The target is a class I SAM-dependent methyltransferase from Actinomycetes.

Target sequence: MSAPTDVPDLVTRALDLSRQEGFITATRHETGRLLATLAASRQGTLAELGTGCGVGSAWISSGTGGDARVVTAELDPGLAQKVQDIFAETSGVEVIAGDWTALEQYAPFALLFVDVRDVKGSVEAVCDLMEPGGMVVLDDFTPCESWPPIFEGRVDVMREQWLTDPRFTAVEVMVSADSSVLIATRR

Starting minibinder, 65 residues: MTKAERYLMLLREAVRETAAAYGVPESLFEVEYDPARSIDQGIRVRVKTGSRELLNEVNRRFAAK

Folding the sequences together gives this model.
């Protein structure tokens, strides 16, 4: 897989925060670059459900042309404040200290990165947040070649549901040898 | 075994190895899991003293697994 070695400064700062806070993983660069690329093509409100240390939102923000609004919600108010400080000099990015439902007032979204487990399993809840033509990104799938999708010997029901729901046009994209994302566009 | 359960097992192993290598008790480390979050935001380790060296070594050992 070919990719640049450097990353945006906002992403570096978010990754530093992630390390300092003791998180053992963060949004992969491959997913991050996909998010930034999709963000570059979208107008309106872009969002991440579940800010964490801001890595996903930093990638999304790095991809905008400066005329898109980025909103994200983080349940831990201390973490939300630290991430807001990372974005202090970046216009158009708002970190809300609260549950992901605090973002409903900013819907509909042109791009949504779902980083909260409860929401990831609910196609209907996500559909209600999206504008027609808006794109959803779901991370952290293990590539497989079978249909229905199989993970650890069992049908991956959530992945199958996203790939077959008539409210979306969806595809699985392998972003690395061991990782794929789902991209779903609301009809 | 879920991916989160596997990661927690490997993280606890990394903590055990770090504690042994540095001659410190395992109780100095706190492993936290929030199942409502994605795996990238739900699994965390803290060192009670705030030691960055110990935290970095846990992360290095975990990444090697």
């Amino acid at each position: 897989m070919s990719a640049p070695t450097d990353v945006p400064d906002l992403v570096t700062r978010a990754l530093d925060l992630s390390r300092q806070e003791g998180f053992i993983t963060a949004t992969r660069h491959e997913t991050g670059r996909l998010l930034a690329t999709l963000a570059a093509s979208r107008q309106g409100t872009l969002a991440e459900l579940g800010t964490g240390c801001g890595v996903g939102s930093a990638w999304i923000s790095s991809g905008t042309g400066g005329d898109a609004r980025v909103v994200t919600a983080e349940l831990d108010p201390g973490l939300a404040q630290k991430v807001q400080d990372i974005f202090a000099e970046t216009s158009g990015v708002e970190v809300i200290a609260g549950d992901w439902t605090a973002l409903e007032q900013y819907a509909p979204f042109a791009l949504l990165f779902v980083d909260v487990r409860d929401v990831k399993g609910s196609v209907e809840a996500v559909c209600d947040l999206m504008e027609p033509g808006g794109m959803v990104v779901l991370d952290d799938f293990t590539p497989c070649e079978s249909w229905p999708p199989i993970f650890e010997g069992r049908v991956d029901v959530m992945r199958e549901q996203w790939l077959t729901d008539p409210r979306f046009t969806a595809v699985e994209v392998m972003v690395s040898a061991d990782s794929s994302v789902l991209i779903a566009t609301r009809r | 075994m879920t991916k989160a359960e596997r990661y927690l097992m490997l993280l606890r192993e990394a903590v055990r190895e770090t504690a042994a290598a540095y001659g410190v008790p395992e109780s100095l480390f706190e492993v936290e899991y929030d199942p409502a979050r994605s795996i990238d935001q739900g699994i965390r380790v803290r060192v009670k003293t705030g030691s960055r060296e110990l935290l970095n070594e846990v992360n290095r050992r975990f990444a090697a697994k």

All structures and binding effects described here are inferred by computation, not observed in experiments.

Does Asp40Pro improve the binder's recognition of the target? No, predicted recognition worsens greatly. In the starting design, loop residue Asp40 hydrogen-bonds to target Thr25. Proline rests against target Ile24 and Thr25, but its ring cannot make that bond, and the binder's neighboring Gln41 loses its hydrogen bonds to the backbone of target Gly50 and Thr51. The rigid ring may distort the loop.

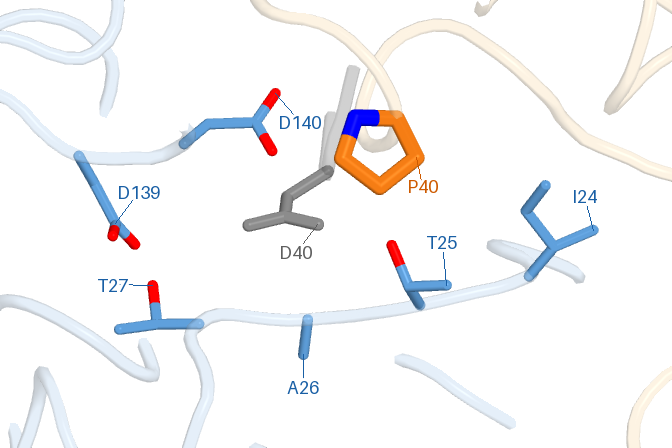
Asp40Pro near target Ile24, Thr25 and Ala26, with the old side chain gray, the new one orange and target residues blue. These views use one predicted model apiece and draw its polar contacts as dashes; the text follows the consensus of the predictions, so the two can differ.

Were the binder to carry Arg46Lys, how would it fare against the target? Likely on par with the starting design, which remains the current lead. Position 46 lies on the binder's second strand, where neither side chain keeps a lasting contact with the target, and the swap preserves the positive charge.

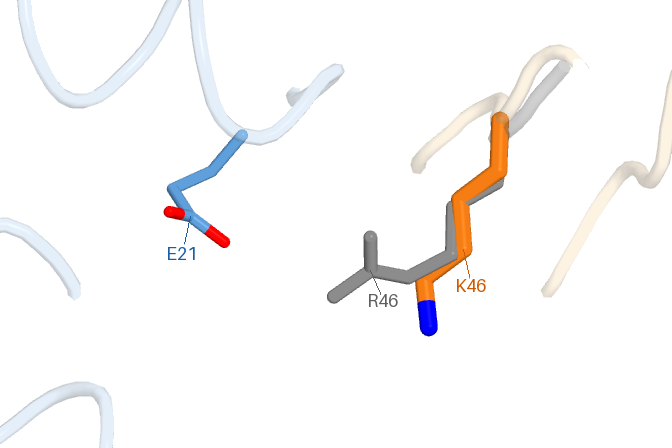
Arg46Lys, shown with target Glu21.

Is Asp40Glu a gain-of-affinity mutation? No, it reduces predicted affinity. Glutamate still lies against target Thr25 and Ala26 but gives up the hydrogen bond to Thr25. Its longer side chain brings negative charge near target Asp115 and Asp140 as well as Asp139, which probably adds repulsion.

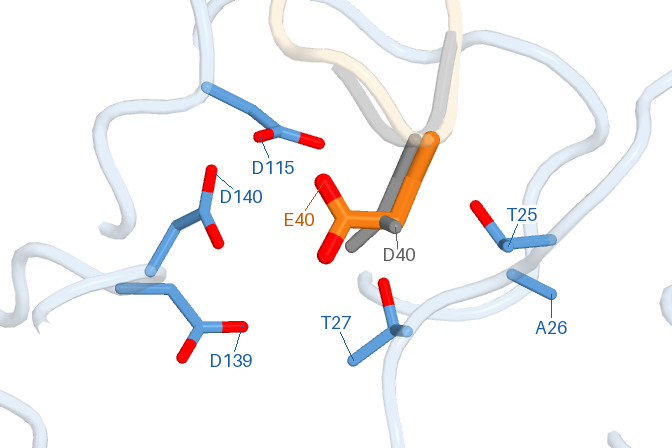
Asp40Glu among target Thr25, Asp115, Asp139 and Asp140.

Is Ile43Arg tolerated without loss of affinity? No, a large loss is predicted. On the binder's second strand, Ile43 pairs its backbone with target Ile24 and nestles against that residue. Arginine keeps the backbone hydrogen bond but not the packing, and binder Tyr7 also loses touch with Ile24. A charged side chain seems a poor partner for this hydrophobic spot.

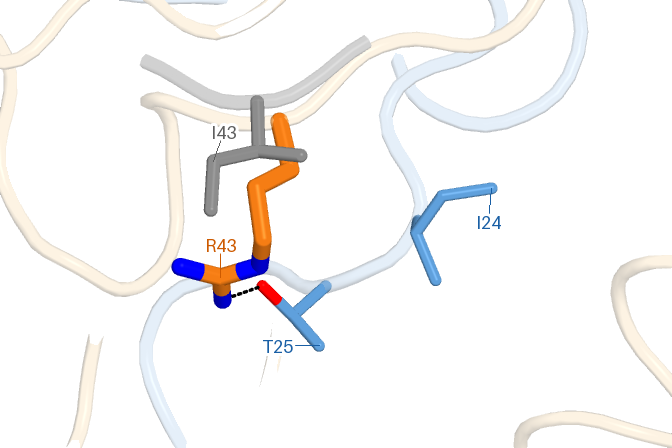
Ile43Arg beside target Ile24 and Thr25.

Do Ala36Ser and Asp40Asn together leave affinity as it was? No, predicted affinity actually increases, and this variant becomes the current lead. Binder loop position 36 keeps its backbone hydrogen bond with target Arg117. Asn40 trades the bond to target Thr25 for hydrogen bonds to target Asp115 and Asp139. A neutral amide can donate to carboxylates that aspartate would repel, a plausible source of the gain, although this trial does not separate the two mutations.

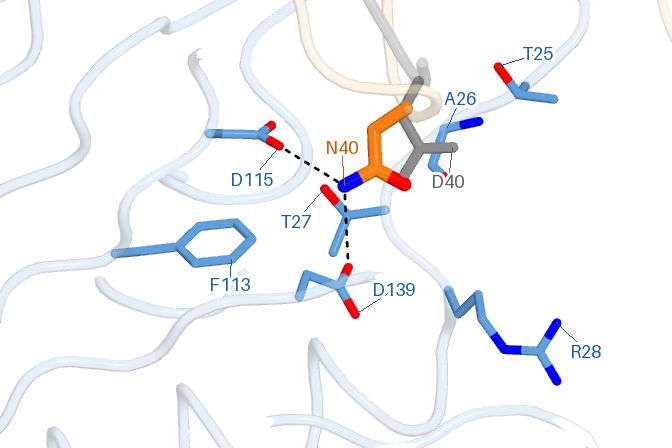
Asp40Asn with target Thr25, Ala26, Thr27, Asp115 and Asp139.

How do Tyr7Leu and Phe62Asn change affinity for the target? They probably lower it sharply. In the current lead, Tyr7 on the first helix leans on target Thr25, and Phe62 on the second helix leans on target Ile24. The variant cannot be placed reliably on the target, so its contacts are unknown. Losing either aromatic ring, or both, may weaken the packing here.

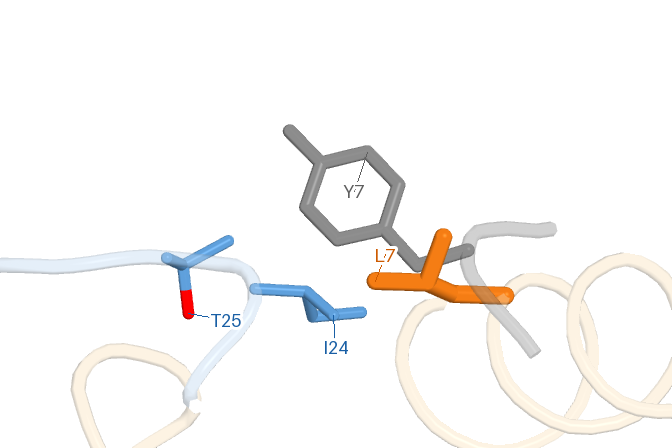
Tyr7Leu, shown with target Ile24 and Thr25.

Do Asn40His and Gln41Tyr confer better recognition of the target? No, modelled recognition worsens. Binder His40 hydrogen-bonds to target Thr25 and Ala26 instead of Asp115 and Asp139. Next to it, Tyr41 lies against target Gly52 and Asp115 without the hydrogen bonds glutamine makes, and binder Ile43 loses its backbone pairing with target Ile24. The lost polar contacts may outweigh the new ones, but neither mutation can be blamed alone.

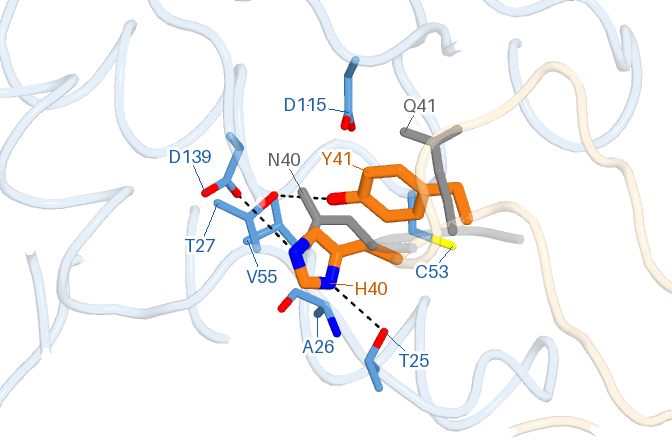
Asn40His and Gln41Tyr with target Thr25, Ala26, Asp115 and Asp139.

Were the binder to carry Arg44Val and Phe62Tyr, how would it compare with the current lead? Likely worse. Arg44, on the binder's second strand, forms a salt bridge with target Glu21 and hydrogen-bonds to its backbone. Valine, short and uncharged, retains only the packing against target Gly22 and Phe23. Binder Tyr62 still meets target Ile24, so the contacts point toward position 44, though the trial does not isolate it.

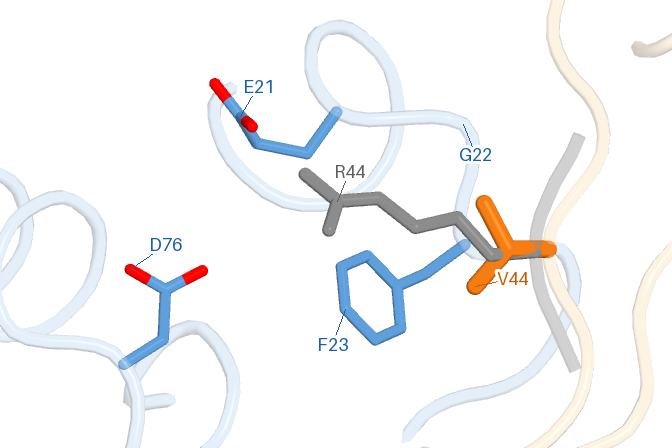
Arg44Val beside target Glu21, Gly22 and Phe23.

Does combining Lys3Tyr with Gln41Asn bring a gain in affinity? No, predicted affinity falls steeply. Lys3, on the binder's first helix, forms a salt bridge with target Asp140, whereas tyrosine only grazes target Thr142. The shorter Asn41 in the binder keeps hydrogen bonds to target Gly50 and Asp115 but not to Gly52. Either the missing charge or the shorter reach could contribute.

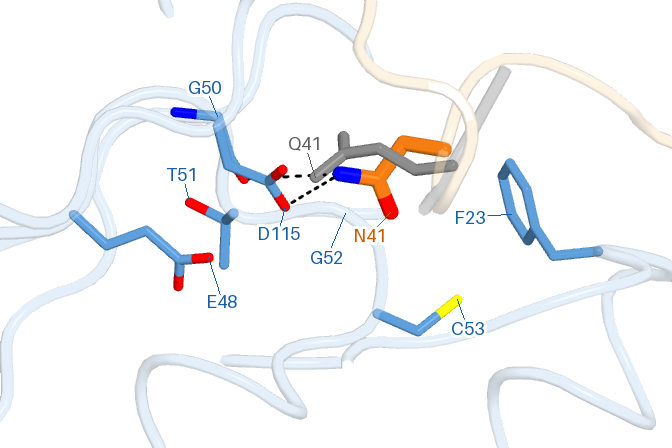
Gln41Asn near target Gly50, Gly52 and Asp115.

Are Ser38Arg and Arg44Lys tolerated without loss of affinity? No, the computed loss is large. Binder Ser38 hydrogen-bonds to target Asp115. Arginine there forms salt bridges with target Asp115 and Asp139, but it also approaches the target's positive Lys120, and binder Ile39 loses its contacts with target Thr25 and Asp140. Meanwhile, binder Lys44 fails to engage target Glu21 despite keeping the charge. New salt bridges apparently cannot offset these disturbances.

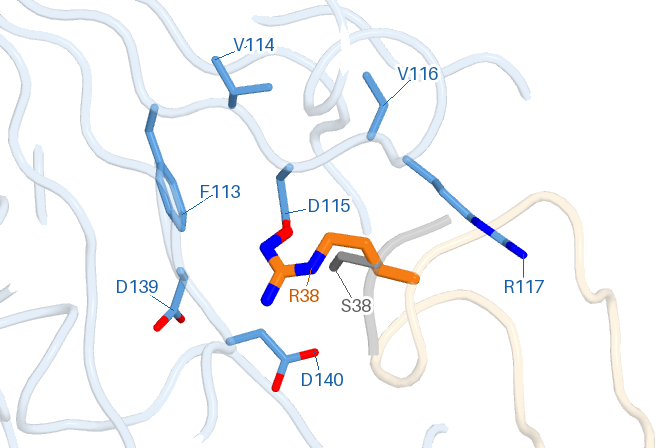
Ser38Arg among target Asp115, Arg117, Asp139 and Asp140.

Does Gln41Asn alone leave affinity intact? Yes, predicted affinity is about the same, and the current lead keeps Gln41. Asparagine here drops the hydrogen bonds to target Gly50, Gly52 and Asp115 and settles against target Phe23 and Gly52, which may compensate. This suggests that the steep fall in its earlier pairing comes mainly from Lys3Tyr, or from the combination.

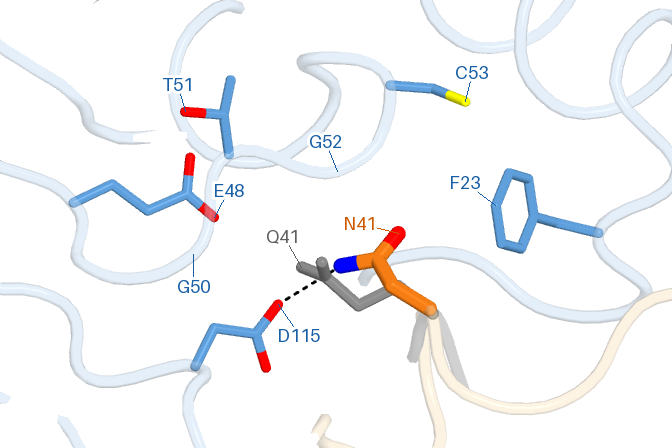
Gln41Asn with target Phe23, Gly50, Gly52 and Asp115.

How do Pro35Trp and Arg52Thr change affinity? They probably lower it. The backbone of binder Pro35 hydrogen-bonds to target Arg117, which tryptophan merely brushes. On the binder's second helix, Arg52 has only a glancing contact with target Gln20, and threonine has no stable one. Proline may help hold the loop in shape, but the two effects cannot be told apart.

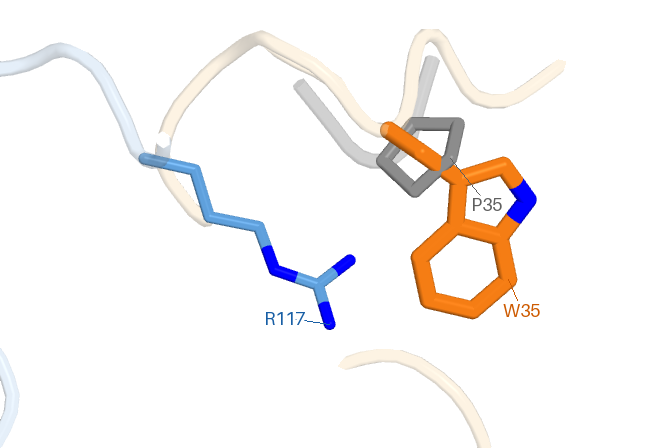
Pro35Trp beside target Arg117.

Does Arg37Gln improve recognition of the target? No, recognition is expected to worsen. Arg37 in the binder's loop forms a salt bridge with target Glu74, which neutral glutamine cannot replace, although its backbone bonds to target Arg117. Binder Asn40 also shifts its hydrogen bonds from target Asp115 and Asp139 to Thr25 and Ala26, so the salt bridge may help position the rest of the loop.

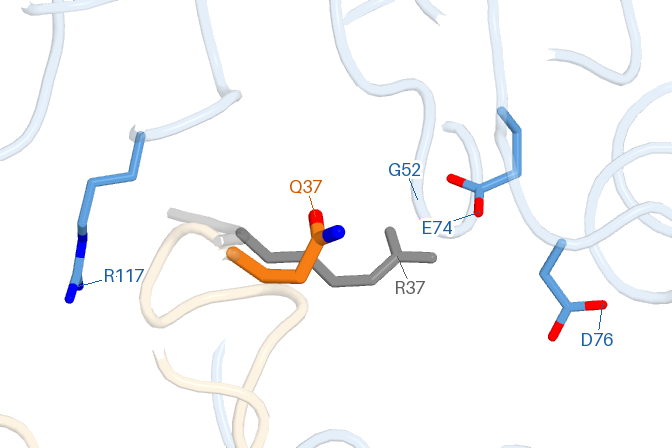
Arg37Gln with target Glu74, Asp76 and Arg117.

Were the binder to carry Gln41Tyr and Arg52Gln, how would it fare? Likely better, and both mutations join the current lead. Binder Tyr41 fits against target Phe23, Gly50, Gly52 and Asp115 and hydrogen-bonds to the Asp115 backbone, while binder Gln52 lightly touches target Arg19 and Gln20. Glycines leave an exposed stretch of backbone that plausibly suits a flat ring. Unlike in the earlier tyrosine trial, binder Asn40 is present, which may explain the different outcome, though Arg52Gln could share the credit.

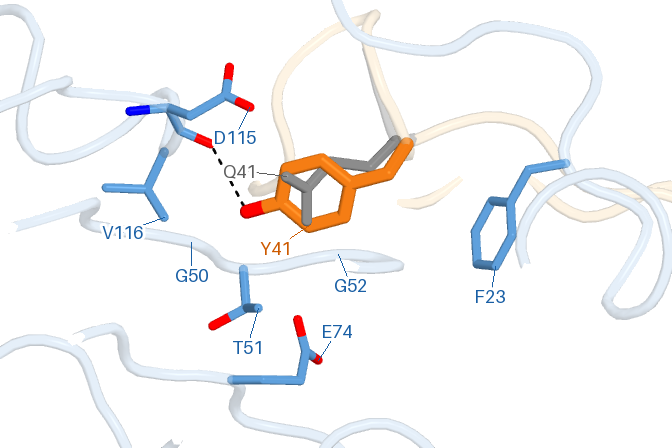
Gln41Tyr among target Phe23, Gly50, Gly52 and Asp115.

Is Leu11Val with Arg44Trp a gain-of-affinity pair? No, it greatly reduces predicted affinity. In the current lead, Leu11 on the first helix contacts target Ile24, and Arg44 pairs with target Glu21. No dependable bound arrangement emerges for the variant, so new contacts cannot explain the result. Valine's shorter reach and tryptophan's uncharged bulk are both possible causes.

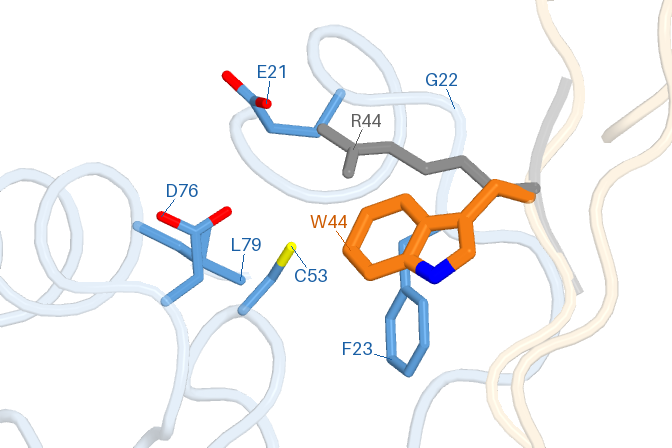
Arg44Trp, shown with target Glu21, Gly22 and Phe23.

Is Asn40Asp tolerated without loss of affinity? No, modelled affinity drops. Restoring aspartate to the binder removes the hydrogen bonds to target Asp115 and Asp139 and puts a negative charge beside them. Backbone bonds to target Thr25 and Ala26 apparently do not make up the difference. This single mutation isolates position 40 and supports the inference that the acidic patch prefers an amide.

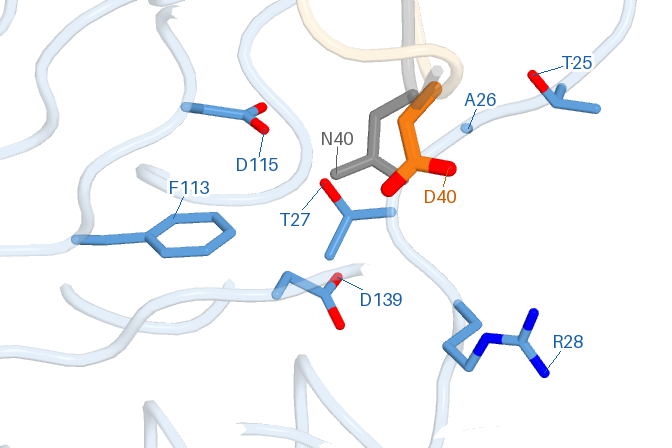
Asn40Asp with target Thr25, Ala26, Asp115 and Asp139.

Does Asn59Leu leave affinity unchanged? No, predicted affinity increases, and the mutation is carried into the current lead. Asn59, on the binder's second helix, only skims target Arg19, Phe23 and Ile24. Leucine sits against target Arg19, Gly22 and Ile24, and binder Tyr7 regains contact with Ile24. A nonpolar side chain of similar size seems to fill out the hydrophobic cluster around that target residue.

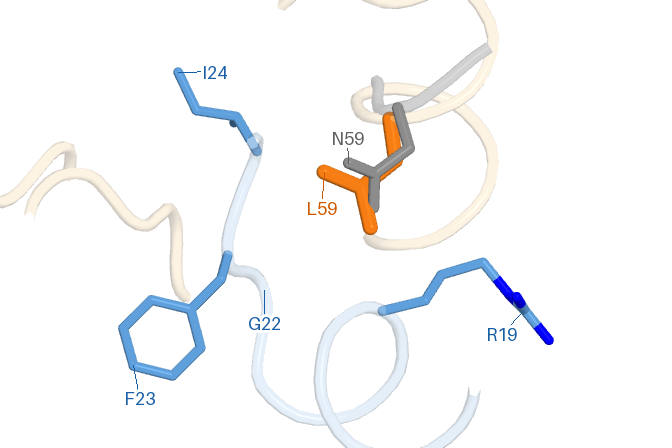
Asn59Leu near target Arg19, Gly22, Phe23 and Ile24.

How do Asn40Phe and Ile43Met change affinity? They probably lower it a great deal. Binder Phe40 touches target Thr25, Ala26, Thr27 and Asp139 but cannot hydrogen-bond to the aspartates, and binder Ile39 loses its hold on target Thr25 and Asp140. Binder Met43 preserves both backbone pairing and packing with target Ile24. The bulky ring is thus the likelier culprit, although methionine is not tested alone.

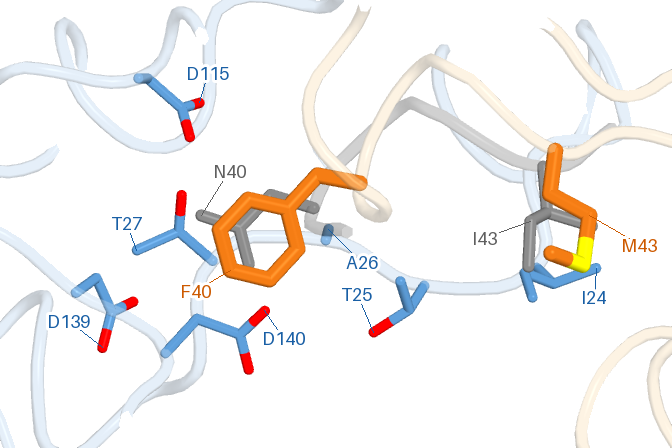
Asn40Phe and Ile43Met with target Ile24, Thr25, Asp115 and Asp139.

The best design overall carries Ala36Ser, Asp40Asn, Gln41Tyr, Arg52Gln and Asn59Leu. It is predicted to bind far better than the starting design, with a confidently modelled interface.

Final sequence: MTKAERYLMLLREAVRETAAAYGVPESLFEVEYDPSRSINYGIRVRVKTGSQELLNEVLRRFAAK

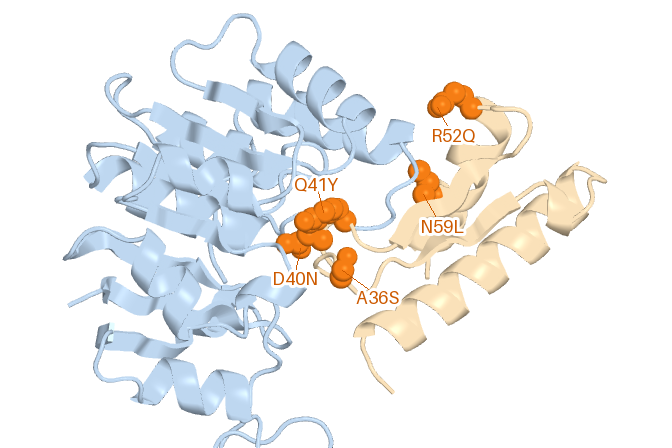
The final complex, with the target pale blue, the binder pale orange and side chains that differ from the start as orange spheres.

The predictions favor a binder that surrounds target Ile24 with nonpolar and aromatic side chains, here Tyr7, Leu11, Ile43, Leu59 and Phe62, while the backbones of binder Ile43 and Val45 pair with target Ile24 and Gly22. In the binder's loop, they favor small neutral hydrogen-bond donors, Ser38 and Asn40, facing the acidic patch at target Asp115 and Asp139. Binder position 41 is more permissive: either amide serves, and the best design lays a tyrosine over target Gly50 and Gly52. Positive charges belong where they have specific partners, with binder Lys3, Arg37 and Arg44 meeting target Asp140, Glu74 and Glu21, respectively.

The predictions argue against giving the binder an acid or proline at position 40, arginine at 43, or glutamine in place of Arg37. Less certainly, because the evidence comes from paired mutations, they also disfavor aromatic rings at binder position 40, arginine at 38, smaller side chains in the hydrophobic cluster, and replacing Lys3, Pro35 or Arg44.